Designing a minibinder against a Porphyromonas polyketide cyclase/dehydrase

Our target was a polyketide cyclase/dehydrase from Porphyromonas, possibly a single domain of it. The site was a largely greasy patch of helix, loop and strand, with a lysine alongside. Every structure and binding effect here came from prediction, and none from the bench.

The target sequence: MSDFRSKKVGIDTSCEAVFAKLSNLENLRSLAPLAESKGIEIKDITSDSCSLCVPKVGDIALSVEKRVPHSLIRLVGQTVLTSSLSIEIQLSSEEESSTGLVLLLDADIPFFARMMVEKPLKEGLDKVAEMLTKVQYT

The 81-residue starting binder: SPRIEKIAKEYKKIFYKYKKDENKVYEEAKKLLEKYGITSKEEANALLGSVLPMIYDDLNQKDRDVLLRVAPRNMKYVEEN

The two are predicted to dock like this:
């Protein structure tokens, strides 16, 4: 099992506001142009699901498994390499009513493929975390 | 290992020849594994770990997806037989 953690990013609004916005994946639709500029395609968006196409990794199909108010949103997913993939959007309260956000990715990547895809996965995870700071939370 | 590298080059040829037909890639690669007596998980991992660095970054994403679907099938065949 491969475990990746994004860098921590800051959002100048409360965990409640961030959670409310990110709990509905339709709100990611506004990020599509920014994501494309970074080589990431966001598609097939519903309130509970989406797909990400990440450079050198390909399509990752995601659906929301669990929502913990103001604290985290857990998504589960699959790729051509594995059906055992999860991403947690972890929120923490910071000073001045701001939010810290970290993405935690776990994936069961076959041994022979790890050196080809782990670095692109980590890089994609950091890019997604950065893009989430650009959502309109107000 | 010179043996694994030779087999990996043959796998690469199979992949490029048949990549538009994923099941054909799988079947021809399976024949290759049988031809060279690749029966252990360790040897199959070494083979696939030699193939991927040869071609992965040079493929477009559609072809990468084919490789990433087929290689686990070839690995599973070895593990189960």
């Amino acid at each position: 099992m491969s475990d990746f953690r994004s860098k921590k990013v800051g959002i100048d609004t409360s965990c409640e506001a961030v959670f409310a916005k990110l709990s509905n994946l339709e709100n990611l639709r506004s990020l599509a142009p920014l994501a494309e500029s970074k080589g990431i395609e966001i598609k097939d968006i519903t309130s509970d699901s989406c797909s990400l196409c990440v450079p050198k990794v390909g399509d990752i199909a995601l659906s929301v498994e669990k929502r913990v108010p103001h604290s985290l949103i857990r998504l589960v997913g699959q790729t051509v390499l594995t059906s055992s993939l999860s991403i947690e959007i972890q929120l923490s309260s910071e000073e001045e009513s701001s939010t810290g956000l970290v993405l935690l990715l776990d994936a069961d990547i076959p041994f022979f493929a790890r050196m080809m895809v782990e670095k692109p996965l980590k890089e994609g995870l950091d890019k997604v975390a950065e893009m989430l700071t650009k959502v309109q939370y107000t | 290992s010179p043996r694994i590298e030779k087999i990996a080059k043959e796998y690469k040829k199979i992949f490029y020849k048949y990549k538009k037909d994923e099941n054909k890639v799988y079947e021809e690669a399976k024949k290759l594994l049988e031809k060279y007596g690749i029966t252990s998980k360790e040897e199959a991992n070494a083979l696939l770990g030699s193939v991927l660095p040869m071609i992965y970054d040079d493929l477009n994403q559609k072809d990468r997806d084919v490789l990433l679907r087929v290689a686990p099938r070839n690995m599973k065949y070895v593990e189960e037989n």

The binder faced the site with helices 3 and 4. Each mutant was compared with the parent sequence, meaning the best design up to that point.

The modeled complex suggested that L48A+R64S+R69Y greatly loosened binding. The binder's Leu48, Arg64 and Arg69 had touched target Phe112, Lys56 and Val80, respectively. The mutant could not be placed reliably, perhaps because two shortened side chains gave up too much packing.

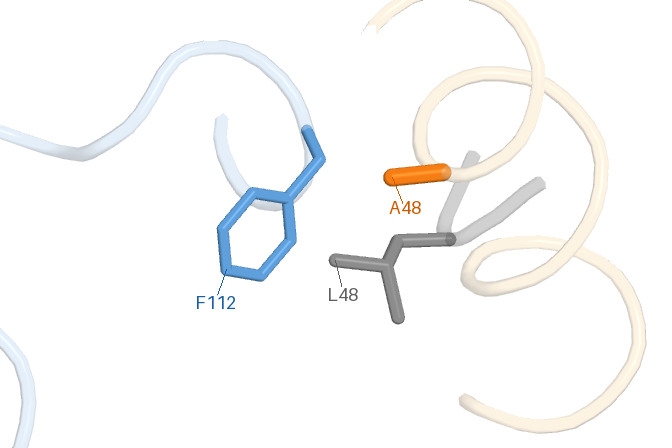
L48A by target Phe112, overlaid on the parent pose, with the old side chain gray, the new orange and the target blue. Here and below, any dashes link polar atoms that lie close in one sampled model; the text follows the consensus of the predictions, so the two can differ.

When we introduced L68D+M75I, we saw much looser predicted binding. In helix 4, Leu68 had rested against target Val80 and Leu81, while Met75 grazed target Phe112. No dependable pose emerged, and a charged aspartate would plausibly be costly against those greasy residues.

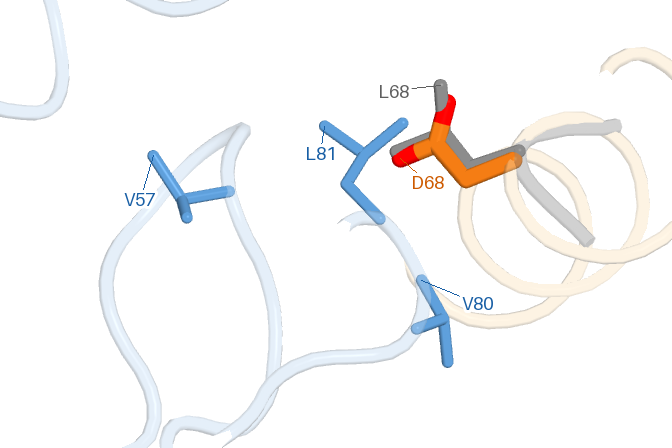
L68D overlaid on the parent pose, by target Val57, Val80 and Leu81.

Binding was evaluated for R64Q+L68V, which hurt it in the model. The mutant's placement was uncertain, but both replacements were shorter, so glutamine may have fallen short of target Lys56, and valine of target Val80 and Leu81.

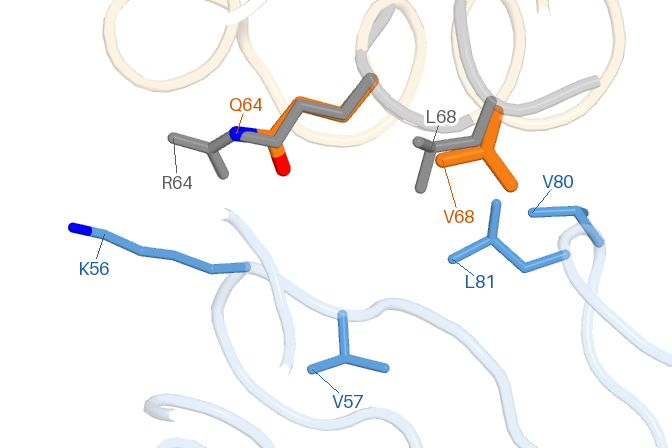
R64Q+L68V overlaid on the parent pose, by target Lys56, Val80 and Leu81.

The outcome of L52Y+Y56F+D57Q was a predicted loss of binding. In helix 3, Leu52 had nestled against target Phe112, Ala113 and Met116, Tyr56 had hydrogen-bonded to the backbone of target Lys56, and Asp57 had formed a salt bridge with that lysine. The pose was unreliable, but the mutant lacked the hydroxyl and charge those two bonds required.

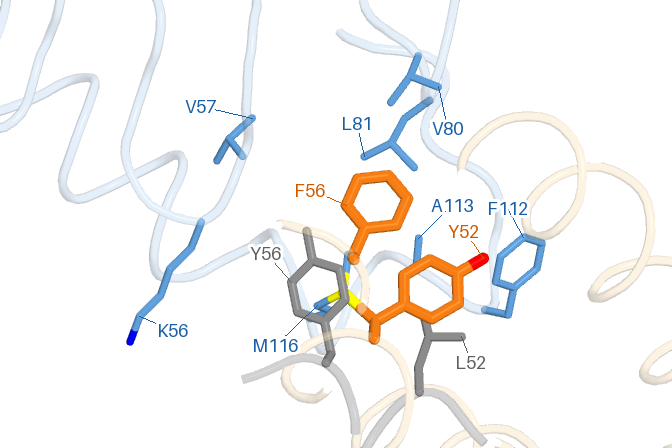
L52Y+Y56F near target Lys56, Phe112 and Met116.

Introducing N45L+L68S sharply lowered predicted binding. The binder's Asn45 had only brushed target Phe111 and Phe112. Although no trustworthy pose resulted, a small polar serine seemed a poor substitute for leucine against target Val80 and Leu81.

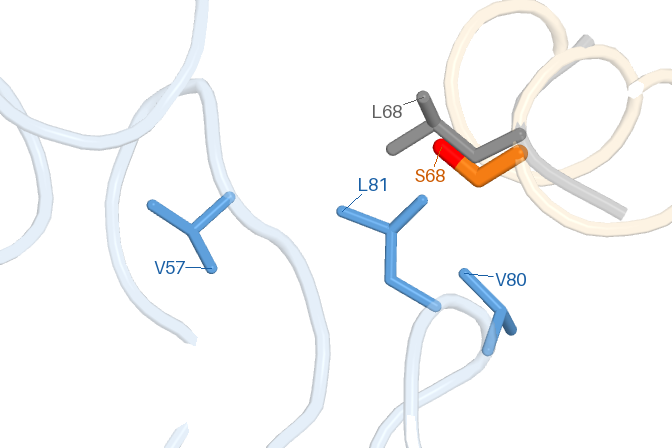
L68S overlaid on the parent pose, by target Val80 and Leu81.

The model suggested that N45H+L52Y+Q61E loosened binding. The binder's Gln61 had touched target Lys56 and Gly58 and hydrogen-bonded to the lysine's backbone. Glutamate lacks glutamine's hydrogen-bond donor, and tyrosine may have crowded Leu52's spot, though the uncertain pose left both ideas unconfirmed.

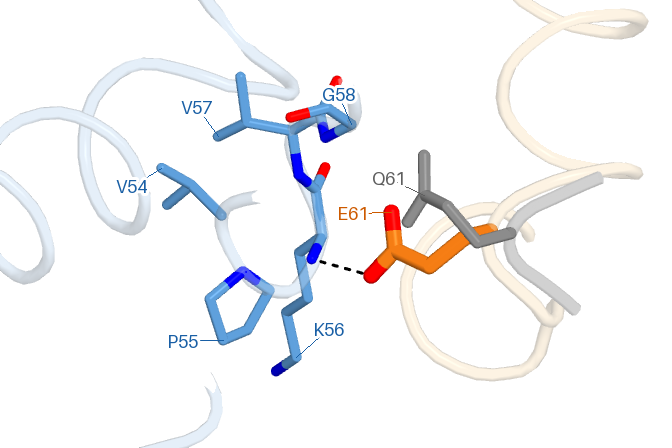
Q61E near target Lys56, Val57 and Gly58.

With L52Q+Y56F+L68I, we saw looser computed binding. This mutant made a greasy contact polar, removed the hydroxyl that bonded to target Lys56, and shifted the branching beside target Val80 and Leu81. Any of these could have mattered, and no firm pose was available to separate them.

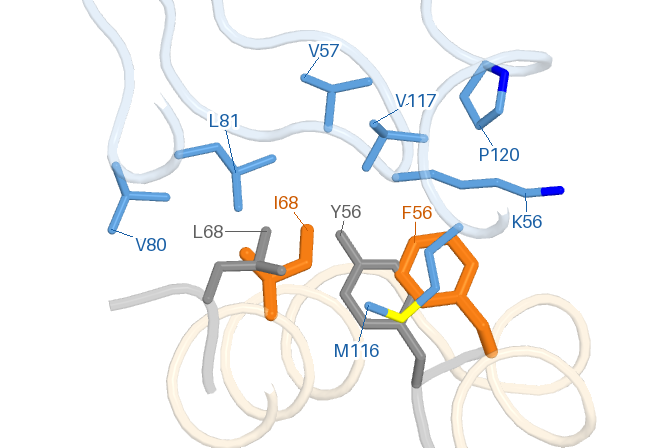
Y56F+L68I near target Lys56, Val80, Leu81 and Met116.

Binding was evaluated for V25A+P53M, which greatly helped it in the model. Position 25, in helix 2, had no stable target contact before or after. In helix 3, Pro53 had touched target Met116, whereas Met53 lay against target Met115. The binder's Asn45 also gained packing on target Phe111 and a hydrogen bond to the backbone of target Phe112.

Flexible, greasy methionine suits such a surface, and removing proline may have steadied the helix, although neither mutation was tested alone. This mutant became the parent sequence.

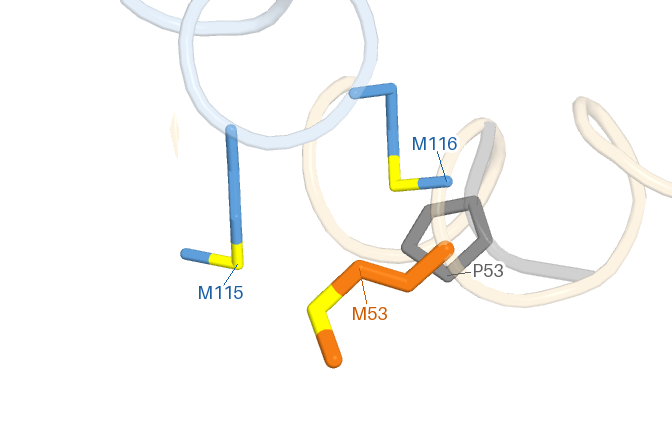
P53M beside target Met115 and Met116.

The outcome of N23D+G37K was a predicted loss of binding. Neither binder position, in helix 2 and a loop respectively, held a lasting target contact before or after, so the contacts did not explain this result.

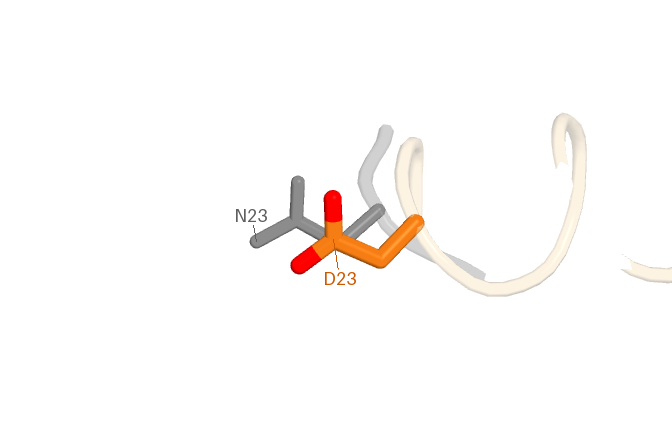
N23D, with no target residue close enough to draw.

Introducing D57G+P72Y lowered predicted binding substantially. Gly57 lost the salt bridge to target Lys56, and in helix 4, Tyr72 touched target Pro110 where Pro72 had touched target Phe112. The missing charge, glycine's tendency to loosen helices or the displaced packing could each have contributed.

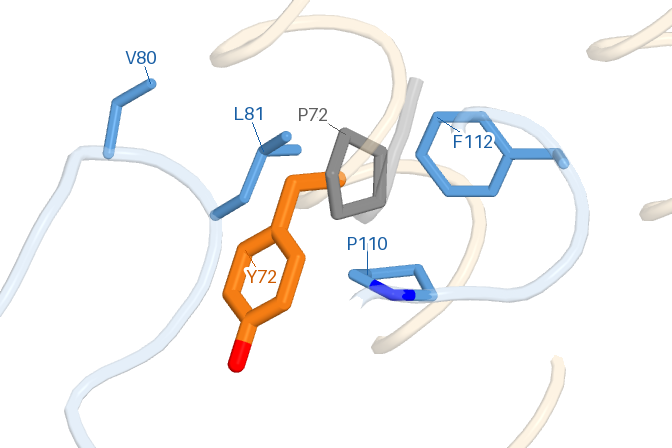
P72Y near target Leu81, Pro110 and Phe112.

The modeled complex suggested that Q61E+A71F greatly loosened binding. Glutamate again replaced the amide that bonded to the backbone of target Lys56. The binder's small Ala71 had sat against target Phe112, where a ring may not have fitted, though the mutant's placement was unresolved.

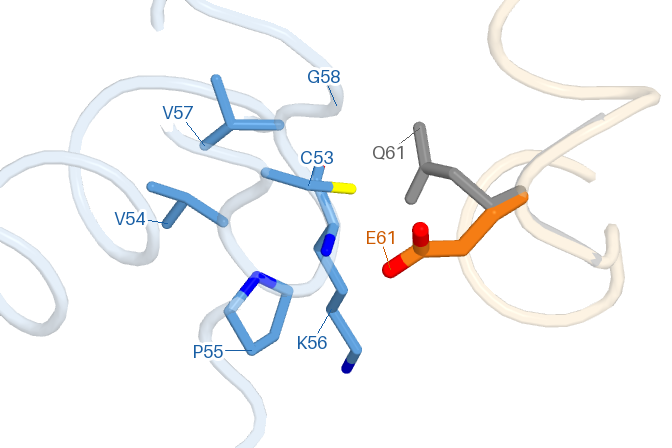
Q61E overlaid on the parent pose, by target Lys56 and Gly58.

When we introduced R64D+A71Y, we saw far looser predicted binding and no dependable pose. Aspartate might seem a natural partner for target Lys56, but Arg64 had packed against it, a role a short side chain probably could not fill. Position 71 again put a ring where alanine had met target Phe112.

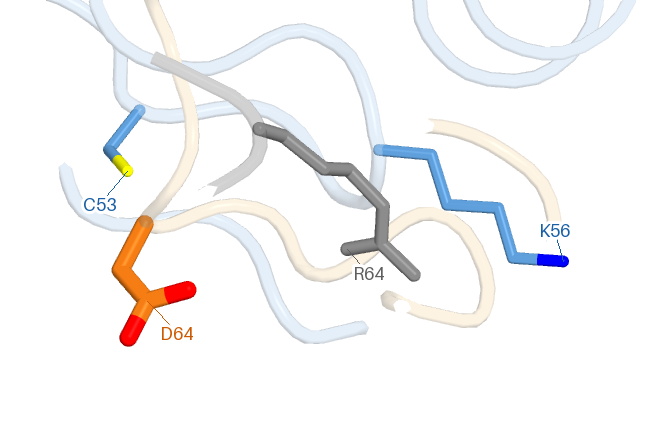
R64D overlaid on the parent pose, by target Cys53 and Lys56.

Binding was evaluated for L52A+Y56M+D57Y, which hurt it badly in the model. The pose was uncertain, but alanine offered little to target Phe112, Ala113 and Met116, and the other mutations removed the groups that had formed the hydrogen bond and salt bridge with target Lys56.

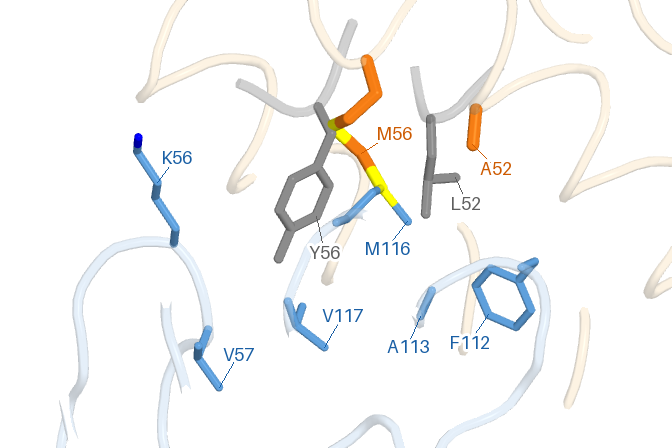
L52A+Y56M near target Lys56, Phe112 and Met116.

The outcome of G49W+L52V+Y56I was a large predicted loss, without a reliable pose. The binder's Gly49 had just skimmed target Phe112, perhaps leaving no room for tryptophan. Valine and isoleucine also offered less reach toward target Met116, and isoleucine had no hydroxyl for target Lys56.

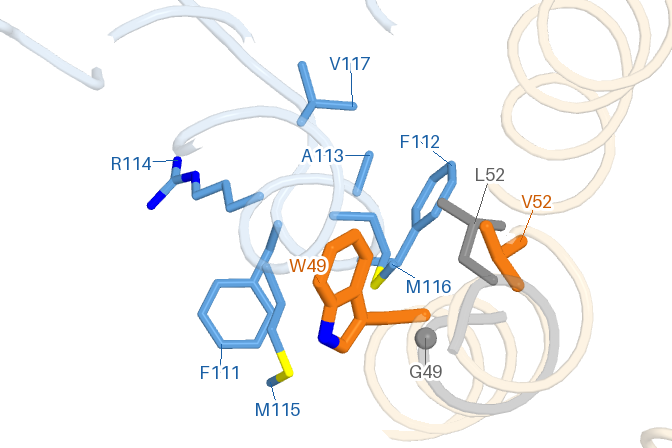
G49W+L52V overlaid on the parent pose, by target Phe111, Phe112 and Met116.

Introducing L52D+D57Y+R69L steeply lowered predicted binding. It put a charge where leucine had met target Phe112, removed the charge paired with target Lys56, and shortened the side chain that had touched target Val80. The first two seemed likelier causes, though no credible pose emerged.

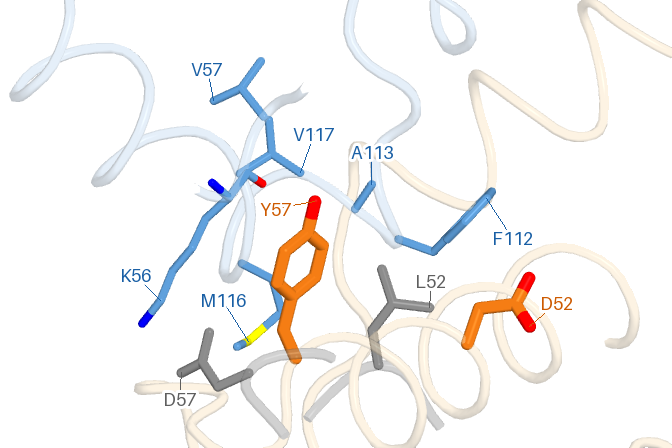
L52D+D57Y overlaid on the parent pose, by target Lys56, Phe112 and Met116.

The model suggested that Q61Y+L68M greatly loosened binding. Tyr61 still touched target Gly58 but lost both the packing and the hydrogen bond with target Lys56, and the binder's Arg64 lost that lysine too. Met68 kept target Leu81 but traded Val80 for Phe112. The weakened hold on the lysine and the shifted packing may both have counted.

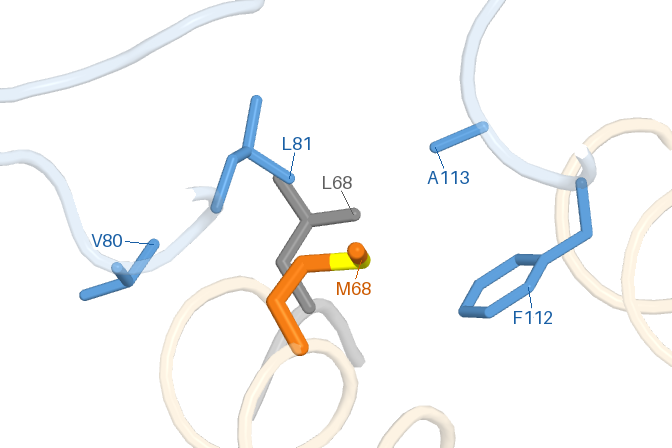
L68M near target Val80, Leu81 and Phe112.

With K12A+L33I+P72I, we saw tighter predicted binding. Positions 12 and 33, in helices 1 and 2, had no stable target contacts before or after. Ile72 kept proline's contact with target Phe112 and added target Leu81 and Pro110, whereas the earlier tyrosine had reached only Pro110. A compact greasy side chain plausibly fitted this junction better, though the mutation was never isolated. All three mutations were kept.

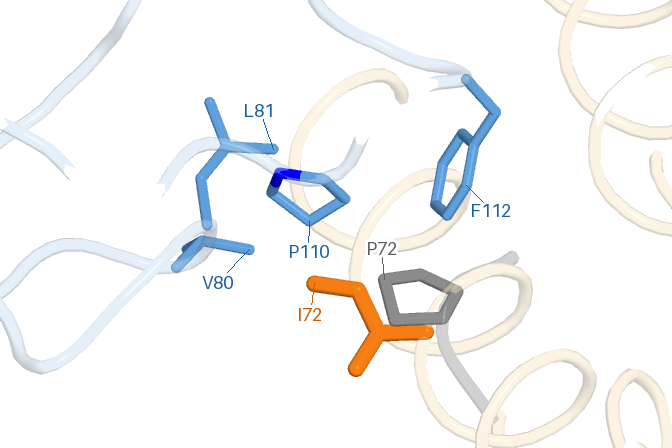
P72I near target Leu81, Pro110 and Phe112.

The best design overall was therefore V25A+P53M+K12A+L33I+P72I, with far stronger predicted binding than the start and a confidently modeled interface.

Its sequence: SPRIEKIAKEYAKIFYKYKKDENKAYEEAKKLIEKYGITSKEEANALLGSVLMMIYDDLNQKDRDVLLRVAIRNMKYVEEN

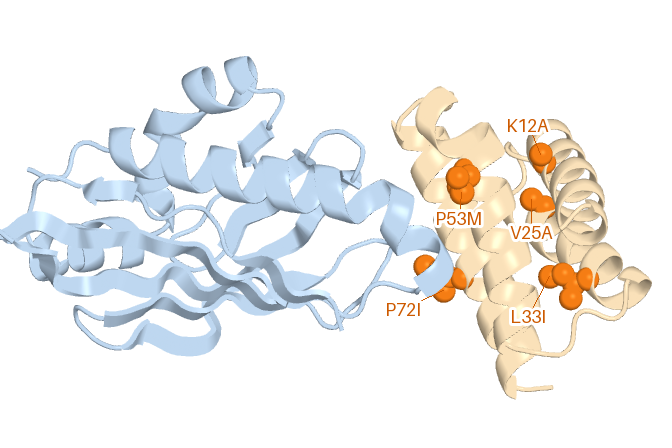
The final complex, with the target pale blue, the binder pale orange and the changed side chains as orange spheres.

So what did this target want? The predictions favored a greasy surround for target Phe112, supplied by the binder's Leu48, Leu52, Ala71, Ile72 and Met75, with Asn45 bonding to its backbone. They favored Met53 against target Met115 and Leu68 against target Val80 and Leu81. At target Lys56, they favored the binder's Tyr56 hydroxyl, Asp57 charge and long Arg64 side chain. Gln61 was also worth keeping, although it ended up touching only target Gly58.

The predictions disfavored every mutant that replaced Leu52 or Leu68, even conservatively, along with those that put rings at binder positions 49 or 71 or removed the polar partners of target Lys56. Because mutations always came in groups, these preferences remained inferences. Both predicted gains included replacing a proline in an interface helix with a nonaromatic, hydrophobic side chain while leaving the other contact residues in place.